Shaping a minibinder for a cupredoxin domain

Our target is a cupredoxin domain-containing protein from Caldilineaceae: MMRALWCVAALALLLTGCSDSPGALTVAMKDMHFRQGEVHVRAGQQVTLRVVNEDGYAHAFDIDAFAIHRPLVAHETAEIIFTPEAAGQYTFYCGSPGHVAAGMTGLLIVEE

Our starting design is an 85-residue minibinder: DEEIIKELFEIFVIYSFLMIEEARSQGYDLKSEEDREILVQEARPYLEVKFKHAEEEEGFDDEELVKKTIEEWLKFFENLLKALA

A model of the two together, with the target as the first chain:
Amino acid sequence: MMRALWCVAALALLLTGCSDSPGALTVAMKDMHFRQGEVHVRAGQQVTLRVVNEDGYAHAFDIDAFAIHRPLVAHETAEIIFTPEAAGQYTFYCGSPGHVAAGMTGLLIVEE
Amino acid sequence: DEEIIKELFEIFVIYSFLMIEEARSQGYDLKSEEDREILVQEARPYLEVKFKHAEEEEGFDDEELVKKTIEEWLKFFENLLKALA
């Protein structure tokens, strides 16, 4: 009886792990554009981007300033985690051929 | 209507030149048949989106004409790639 209760308590502690990360941001791709034209974050703060490809063909999420180059297959969702250190404005885009020409760009705005 | 299709073609011509500039900056070789085919395949979803939006906004609804027009414009784009190679 008492040994079984200790095992259940230990398992419950393991199952009560991290809650969802607050401040996760979504960037969605549909009809060859980003639904969000601007994304605002703070310098020195870790950013979690939830990038969603809603199209039935491949896209990518690219920010050259942070060496981010993440291909996404059709309907994929990805998480991208990084910490921008310097305030400023940084272009993000889809590097698939012709997608910048189609207007697949946006701005990451890093605030103090 | 024919005026909408004319306007979309003008937009597609502009897109085609912008895409070619982008593709060259990414290292695509227009003399390569393989690279030209990749670029033609990437232009298809752009056209599909443009006609989808025109259908939704202008009430243009002729699936057979749209499919035929897309194939004709992709052939135009392929010929443009070869001419600029």
């Amino acid at each position: 009886m008492m040994r079984a209760l200790w095992c259940v308590a230990a398992l419950a502690l393991l199952l009560t792990g991290c809650s969802d990360s607050p401040g996760a941001l979504t960037v969605a791709m549909k009809d060859m554009h980003f639904r969000q034209g601007e994304v605002h974050v703070r310098a020195g703060q870790q950013v979690t981007l939830r990038v969603v490809n809603e199209d039935g063909y491949a896209h990518a999420f690219d920010i050259d300033a942070f060496a981010i180059h993440r291909p996404l297959v059709a309907h994929e969702t990805a998480e991208i985690i990084f910490t921008p250190e310097a305030a400023g404005q940084y272009t993000f885009y889809c590097g698939s051929p012709g997608h910048v020409a189609a207007g697949m760009t946006g701005l990451l705005i890093v605030e103090e | 209507d024919e005026e909408i299709i004319k306007e979309l073609f003008e937009i597609f011509v502009i897109y085609s030149f912008l895409m070619i500039e982008e593709a060259r900056s990414q290292g695509y070789d227009l003399k390569s048949e393989e690279d030209r085919e990749i670029l033609v395949q990437e232009a298809r979803p752009y056209l599909e989106v443009k006609f989808k939006h025109a259908e939704e906004e202008e009430g243009f609804d002729d699936e057979e004409l749209v499919k035929k027009t897309i194939e004709e414009w992709l052939k135009f784009f392929e010929n443009l790639l070869k001419a600029l190679a």

The site comprises target loop residues K30, D31, M32, Y57 and G95 to G98, plus a helical stretch from H99 to A102. Two binder helices and a loop face it. Every structure and binding effect here is computed, not measured. Each step makes swaps in the working design, the best binder so far, and is compared with it.

We begin with Q to T at position 26 and E to D at position 42. The prediction is greatly impaired binding. Originally, Q26 hydrogen-bonds to the target's G95 backbone and E42 to its H99. Both replacements are shorter and may not reach, but no reliable pose emerges to check.

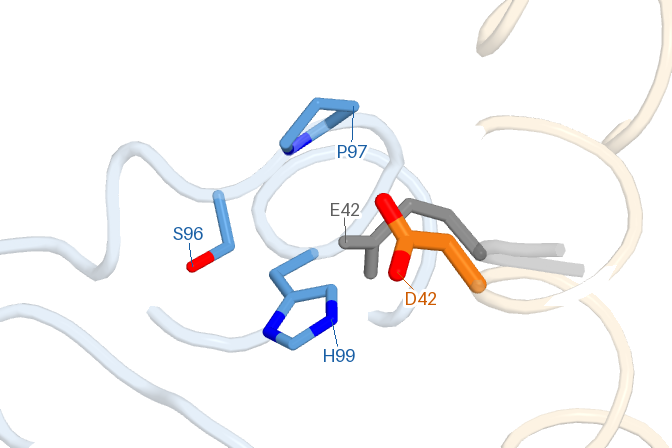
E to D at position 42 near target S96, P97 and H99, with the old side chain gray, the new one orange and the target blue. Throughout, dashed lines are the polar contacts of just the one model drawn; the text counts only contacts that most of the models share.

Given Y to H at position 15 and Y to F at position 46, the variant is expected to fall short. F46 preserves the packing on target M32 and A102, while the smaller H15 keeps target G98 but loses A101 and A102. Binder H53 also loses its hydrogen bond to target D31. Either swap could be responsible.

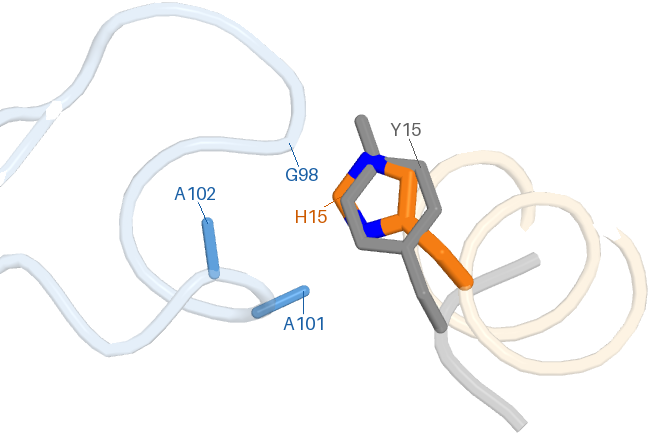
Y to H at position 15, with target G98, A101 and A102.

Next, E to D at position 22 with Y to I at position 46 produces far looser predicted binding. E22 hydrogen-bonds to the target backbone from G98 to A101, where a helix begins and exposed amides typically welcome a carboxylate. The shorter D22 bonds only to G98. I46 still meets target M32 and A102, which points toward position 22 without proving it.

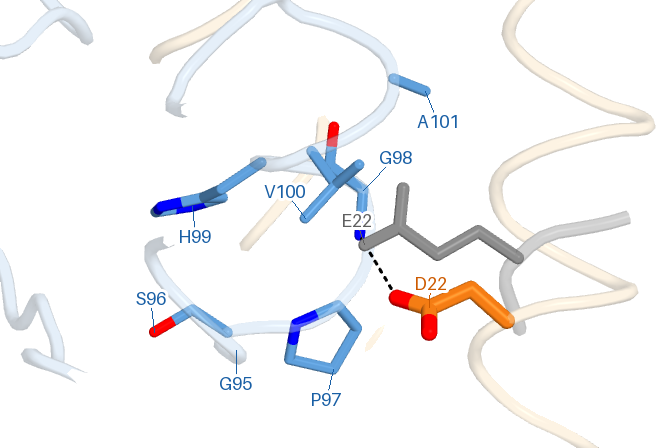
E to D at position 22, with target G95 through A101.

Carrying just Y to I at position 15, the binder is predicted to bind much worse, with no dependable pose. The tyrosine lies across target G98, A101 and A102. Such small residues leave an open surface that a broad ring probably covers better than a branched chain.

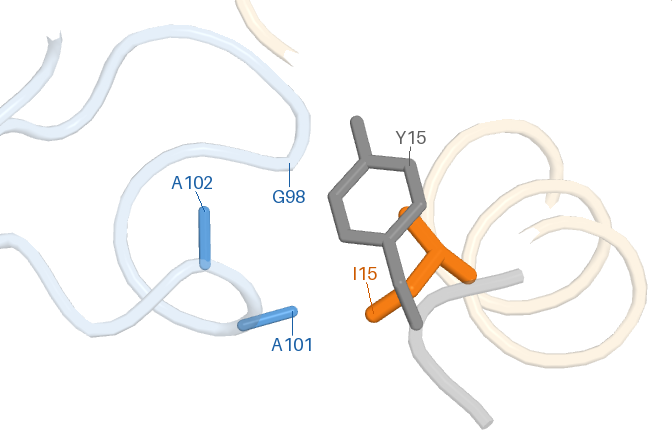
Y to I at position 15, with target G98, A101 and A102.

Now take E to Q at position 42 and V to D at position 49. The computed verdict is sharply reduced affinity, and the pose is uncertain. The first removes a charge beside target H99. The second puts an acid where valine rested on target D31, inviting repulsion. We cannot separate the two.

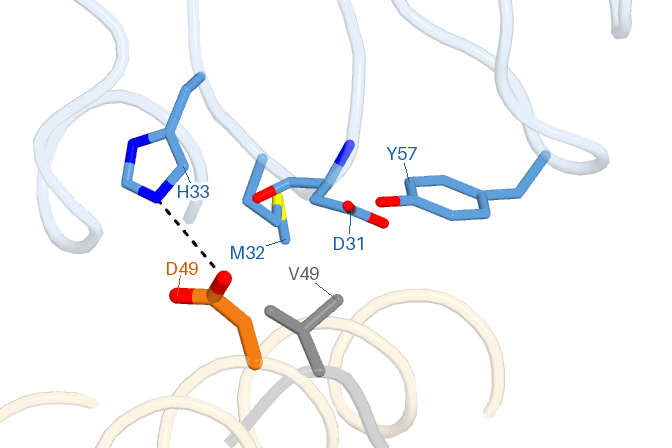
V to D at position 49, with target D31, M32, H33 and Y57.

For V to I at position 40 and E to K at position 55, the prediction is improved binding. Neither position touches the target steadily, before or after, so contacts don't explain this. Both swaps enter the working design.

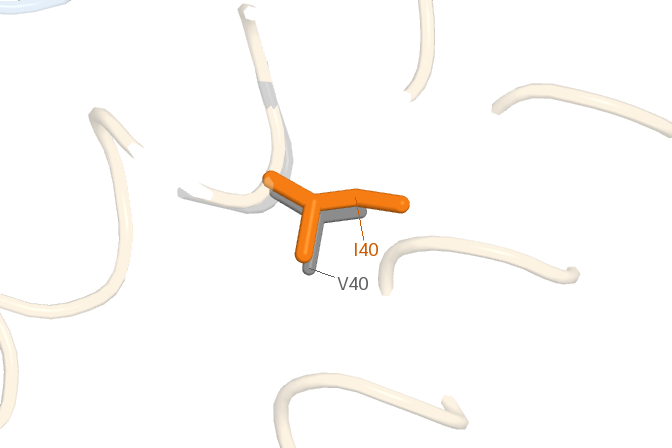
V to I at position 40, with no target residue close enough to draw.

Given E to D at position 42 alone, the variant is expected to fall far short. D42 still touches target P97 but loses the hydrogen bond to H99, and binder E22 loses its bond to that residue's backbone. The acid apparently needs glutamate's reach.

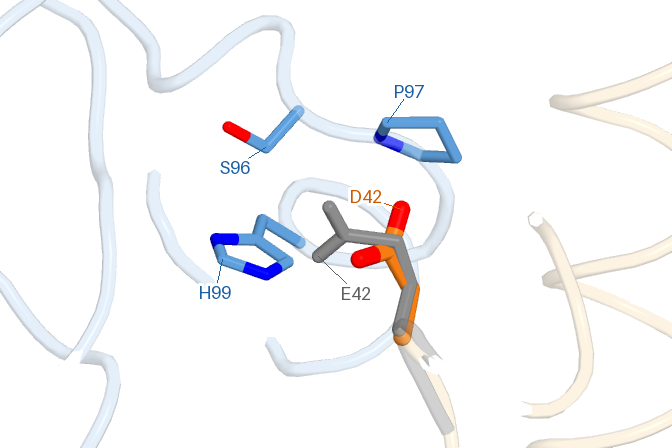
E to D at position 42, with target S96, P97 and H99.

Pairing Q to D at position 26 with Y to F at position 28 produces looser modelled binding. F28 still rests on target P97, but D26 loses the bond to the target's G95 backbone, and binder E22 lets go of H99 and V100. Glutamine's length and amide may matter, though neither swap is isolated.

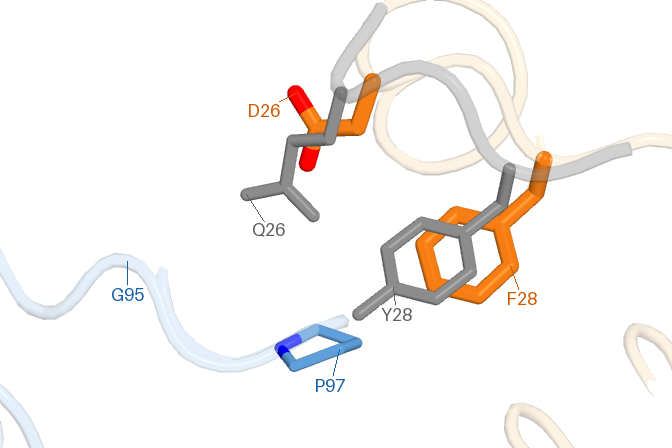
Q to D at position 26 and Y to F at position 28, with target G95 and P97.

Carrying E to V at position 22 and L to E at position 39, the binder is predicted to bind far worse and finds no trustworthy pose. Valine's side chain cannot make glutamate's hydrogen bonds, and a charge replaces the leucine lying against target P97. Both could hurt.

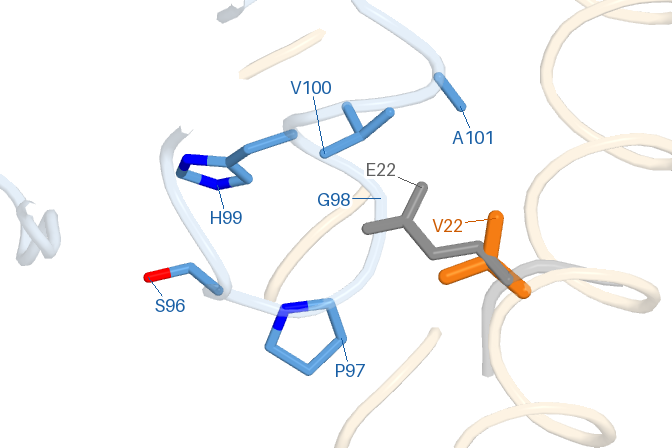
E to V at position 22, overlaid on the earlier pose, with target S96 through A101.

We turn to K to I at position 52, which is computed to reduce affinity. The lysine forms a salt bridge with target D31, while isoleucine makes no lasting contact. That bridge seems to outweigh any repulsion from the target's nearby K30.

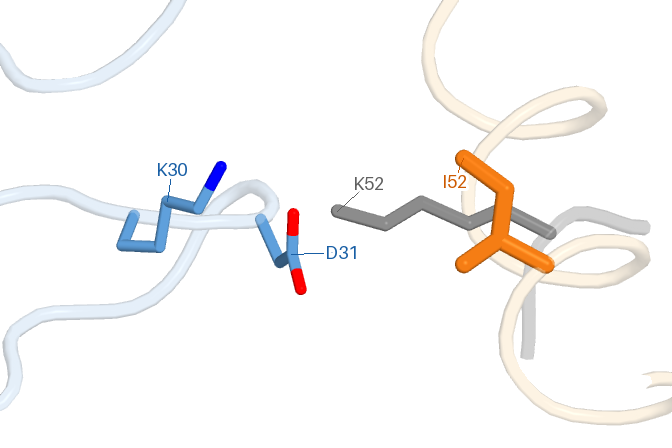
K to I at position 52, with target K30 and D31.

For Y to R at position 46 and K to Y at position 52, the prediction is severely impaired binding, without a settled pose. A charge replaces the ring on target M32 and A102, and the lysine that pairs with D31 is gone. Each is a plausible cause.

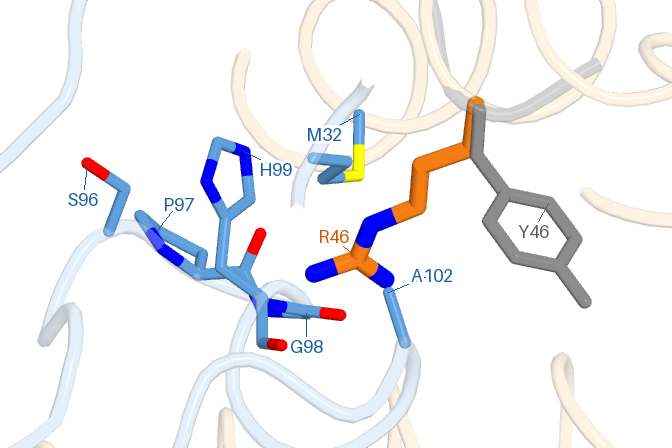
Y to R at position 46, overlaid on the earlier pose, with target M32, A102 and S96 through H99.

Given E to S at position 2 and M to A at position 19, the variant is expected to surpass the working design. Position 2 has no regular contact either way. M19 packs against target P97 and G98, whereas A19 only grazes G98 and A101. Less bulk may let the helix settle, but the credit belongs to the pair, and both are kept.

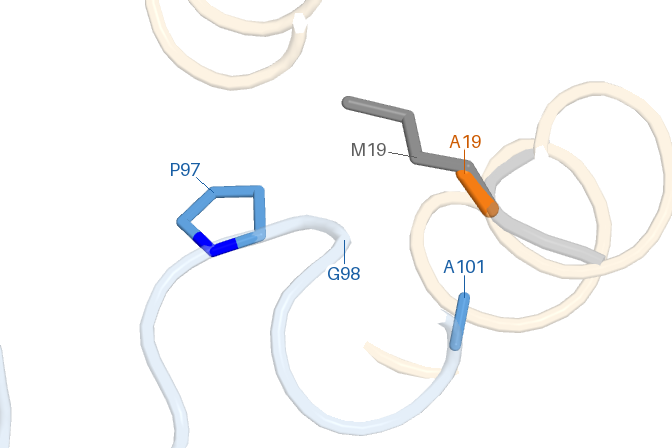
M to A at position 19, with target P97, G98 and A101.

On its own, P to I at position 45 produces tighter predicted binding. Both residues touch target M32 and Y57. Isoleucine may fill this hydrophobic patch better, or removing a proline may steady the binder's second helix. We carry it forward.

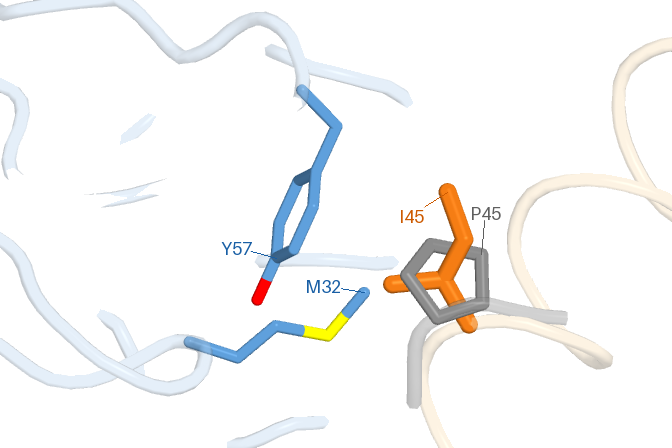
P to I at position 45, with target M32 and Y57.

Carrying E to Q at position 22 and I to P at position 45, the binder is predicted to bind worse. Q22 retains the backbone bonds and adds one to target S96, while P45 still meets M32 and Y57. Undoing the previous gain could explain the loss, so we can't say whether position 22 needs its charge.

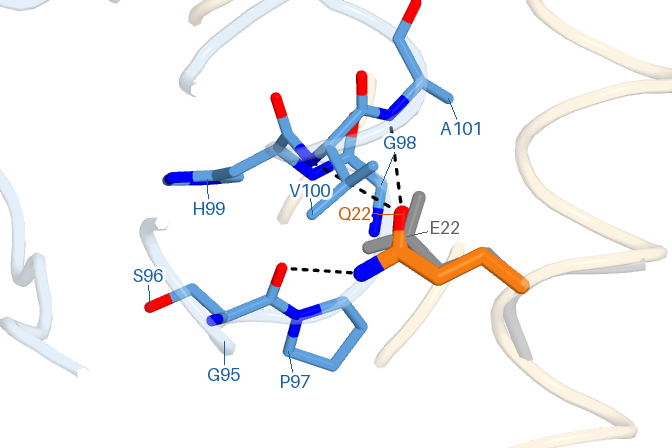
E to Q at position 22, with target G95 through A101.

Then come Y to F at position 15 and E to D at position 42, computed to lower affinity greatly. F15 keeps target A101 and A102 but loses G98, and D42 again misses H99. Since D42 alone was already very costly, we learn little about phenylalanine.

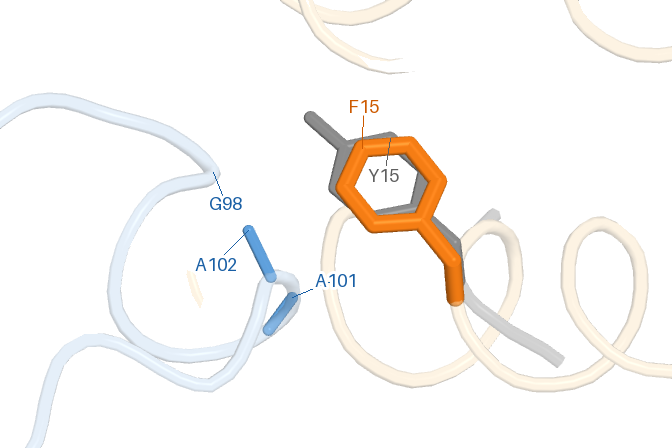
Y to F at position 15, with target G98, A101 and A102.

For L to A at position 39 and Y to E at position 46, the prediction is heavily impaired binding, with no credible pose. L39 now only brushes target P97, so placing an acid against the nonpolar M32 and A102 seems the likelier problem, though it isn't tested alone.

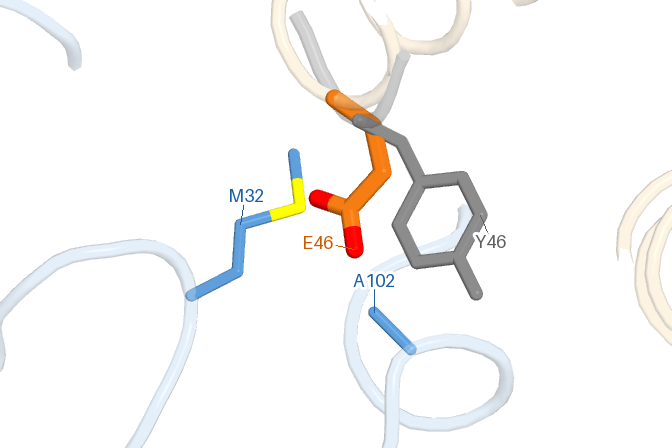
Y to E at position 46, overlaid on the earlier pose, with target M32 and A102.

Given only E to V at position 22, the variant is expected to fall short of the working design. Valine still touches target V100 but gives up all the backbone hydrogen bonds, suggesting that packing cannot replace them.

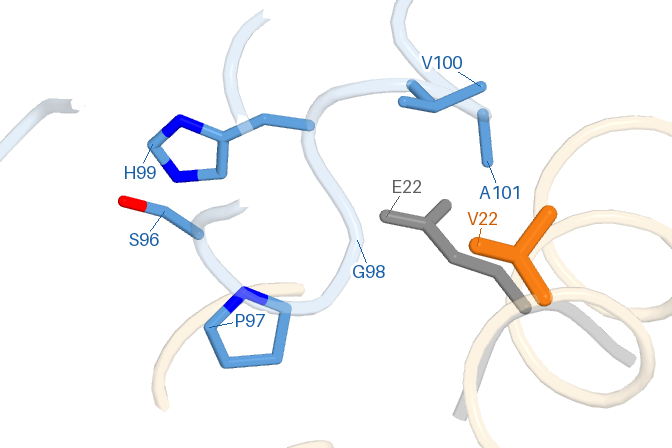
E to V at position 22, with target S96 through A101.

Combining E to S at position 22 with K to Y at position 52 produces much looser predicted binding. Neither new residue holds a steady contact, so the bonds to the target backbone and the salt bridge to D31 disappear together. Serine is presumably too short, and tyrosine lacks the positive charge.

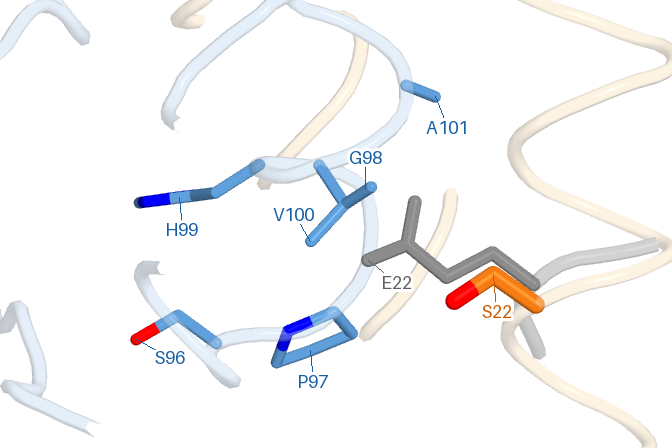
E to S at position 22, with target S96 through A101.

The best design overall carries S2, A19, I40, I45 and K55. It has a confidently modelled interface and is predicted to bind far better than the start: DSEIIKELFEIFVIYSFLAIEEARSQGYDLKSEEDREILIQEARIYLEVKFKHAKEEEGFDDEELVKKTIEEWLKFFENLLKALA

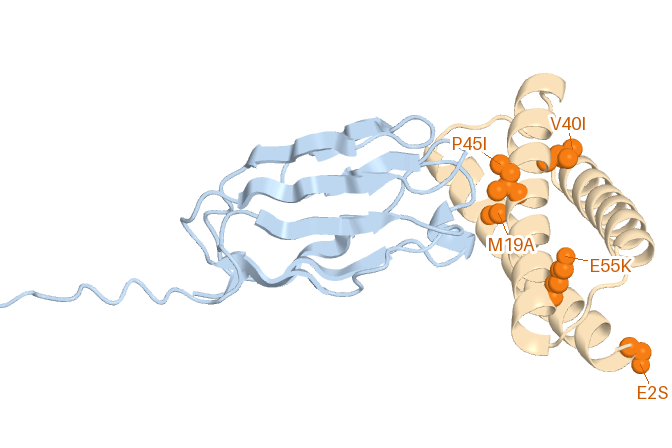
The final complex, with the target pale blue, the binder pale orange and the changed side chains as orange spheres.

So what does this target want? The predictions favor long polar side chains at binder positions 22 and 42, with E22 reaching the target backbone from G98 to A101 and E42 reaching H99. They favor a broad ring, Y15, over the target's small residues, isoleucine over proline at 45 against M32 and Y57, and a positive K52 beside D31.

With less certainty, since they change only in pairs, they favor Q26 bonding to target G95, Y46 on M32 and A102, and a small residue at 19. Binder L18, Y28, V49 and H53 complete the interface. The predictions argue against shortening the glutamates, trading the ring at 15 for a branched chain or removing the charge at 52, and, more tentatively, against a charge at 46 or an acid facing target D31.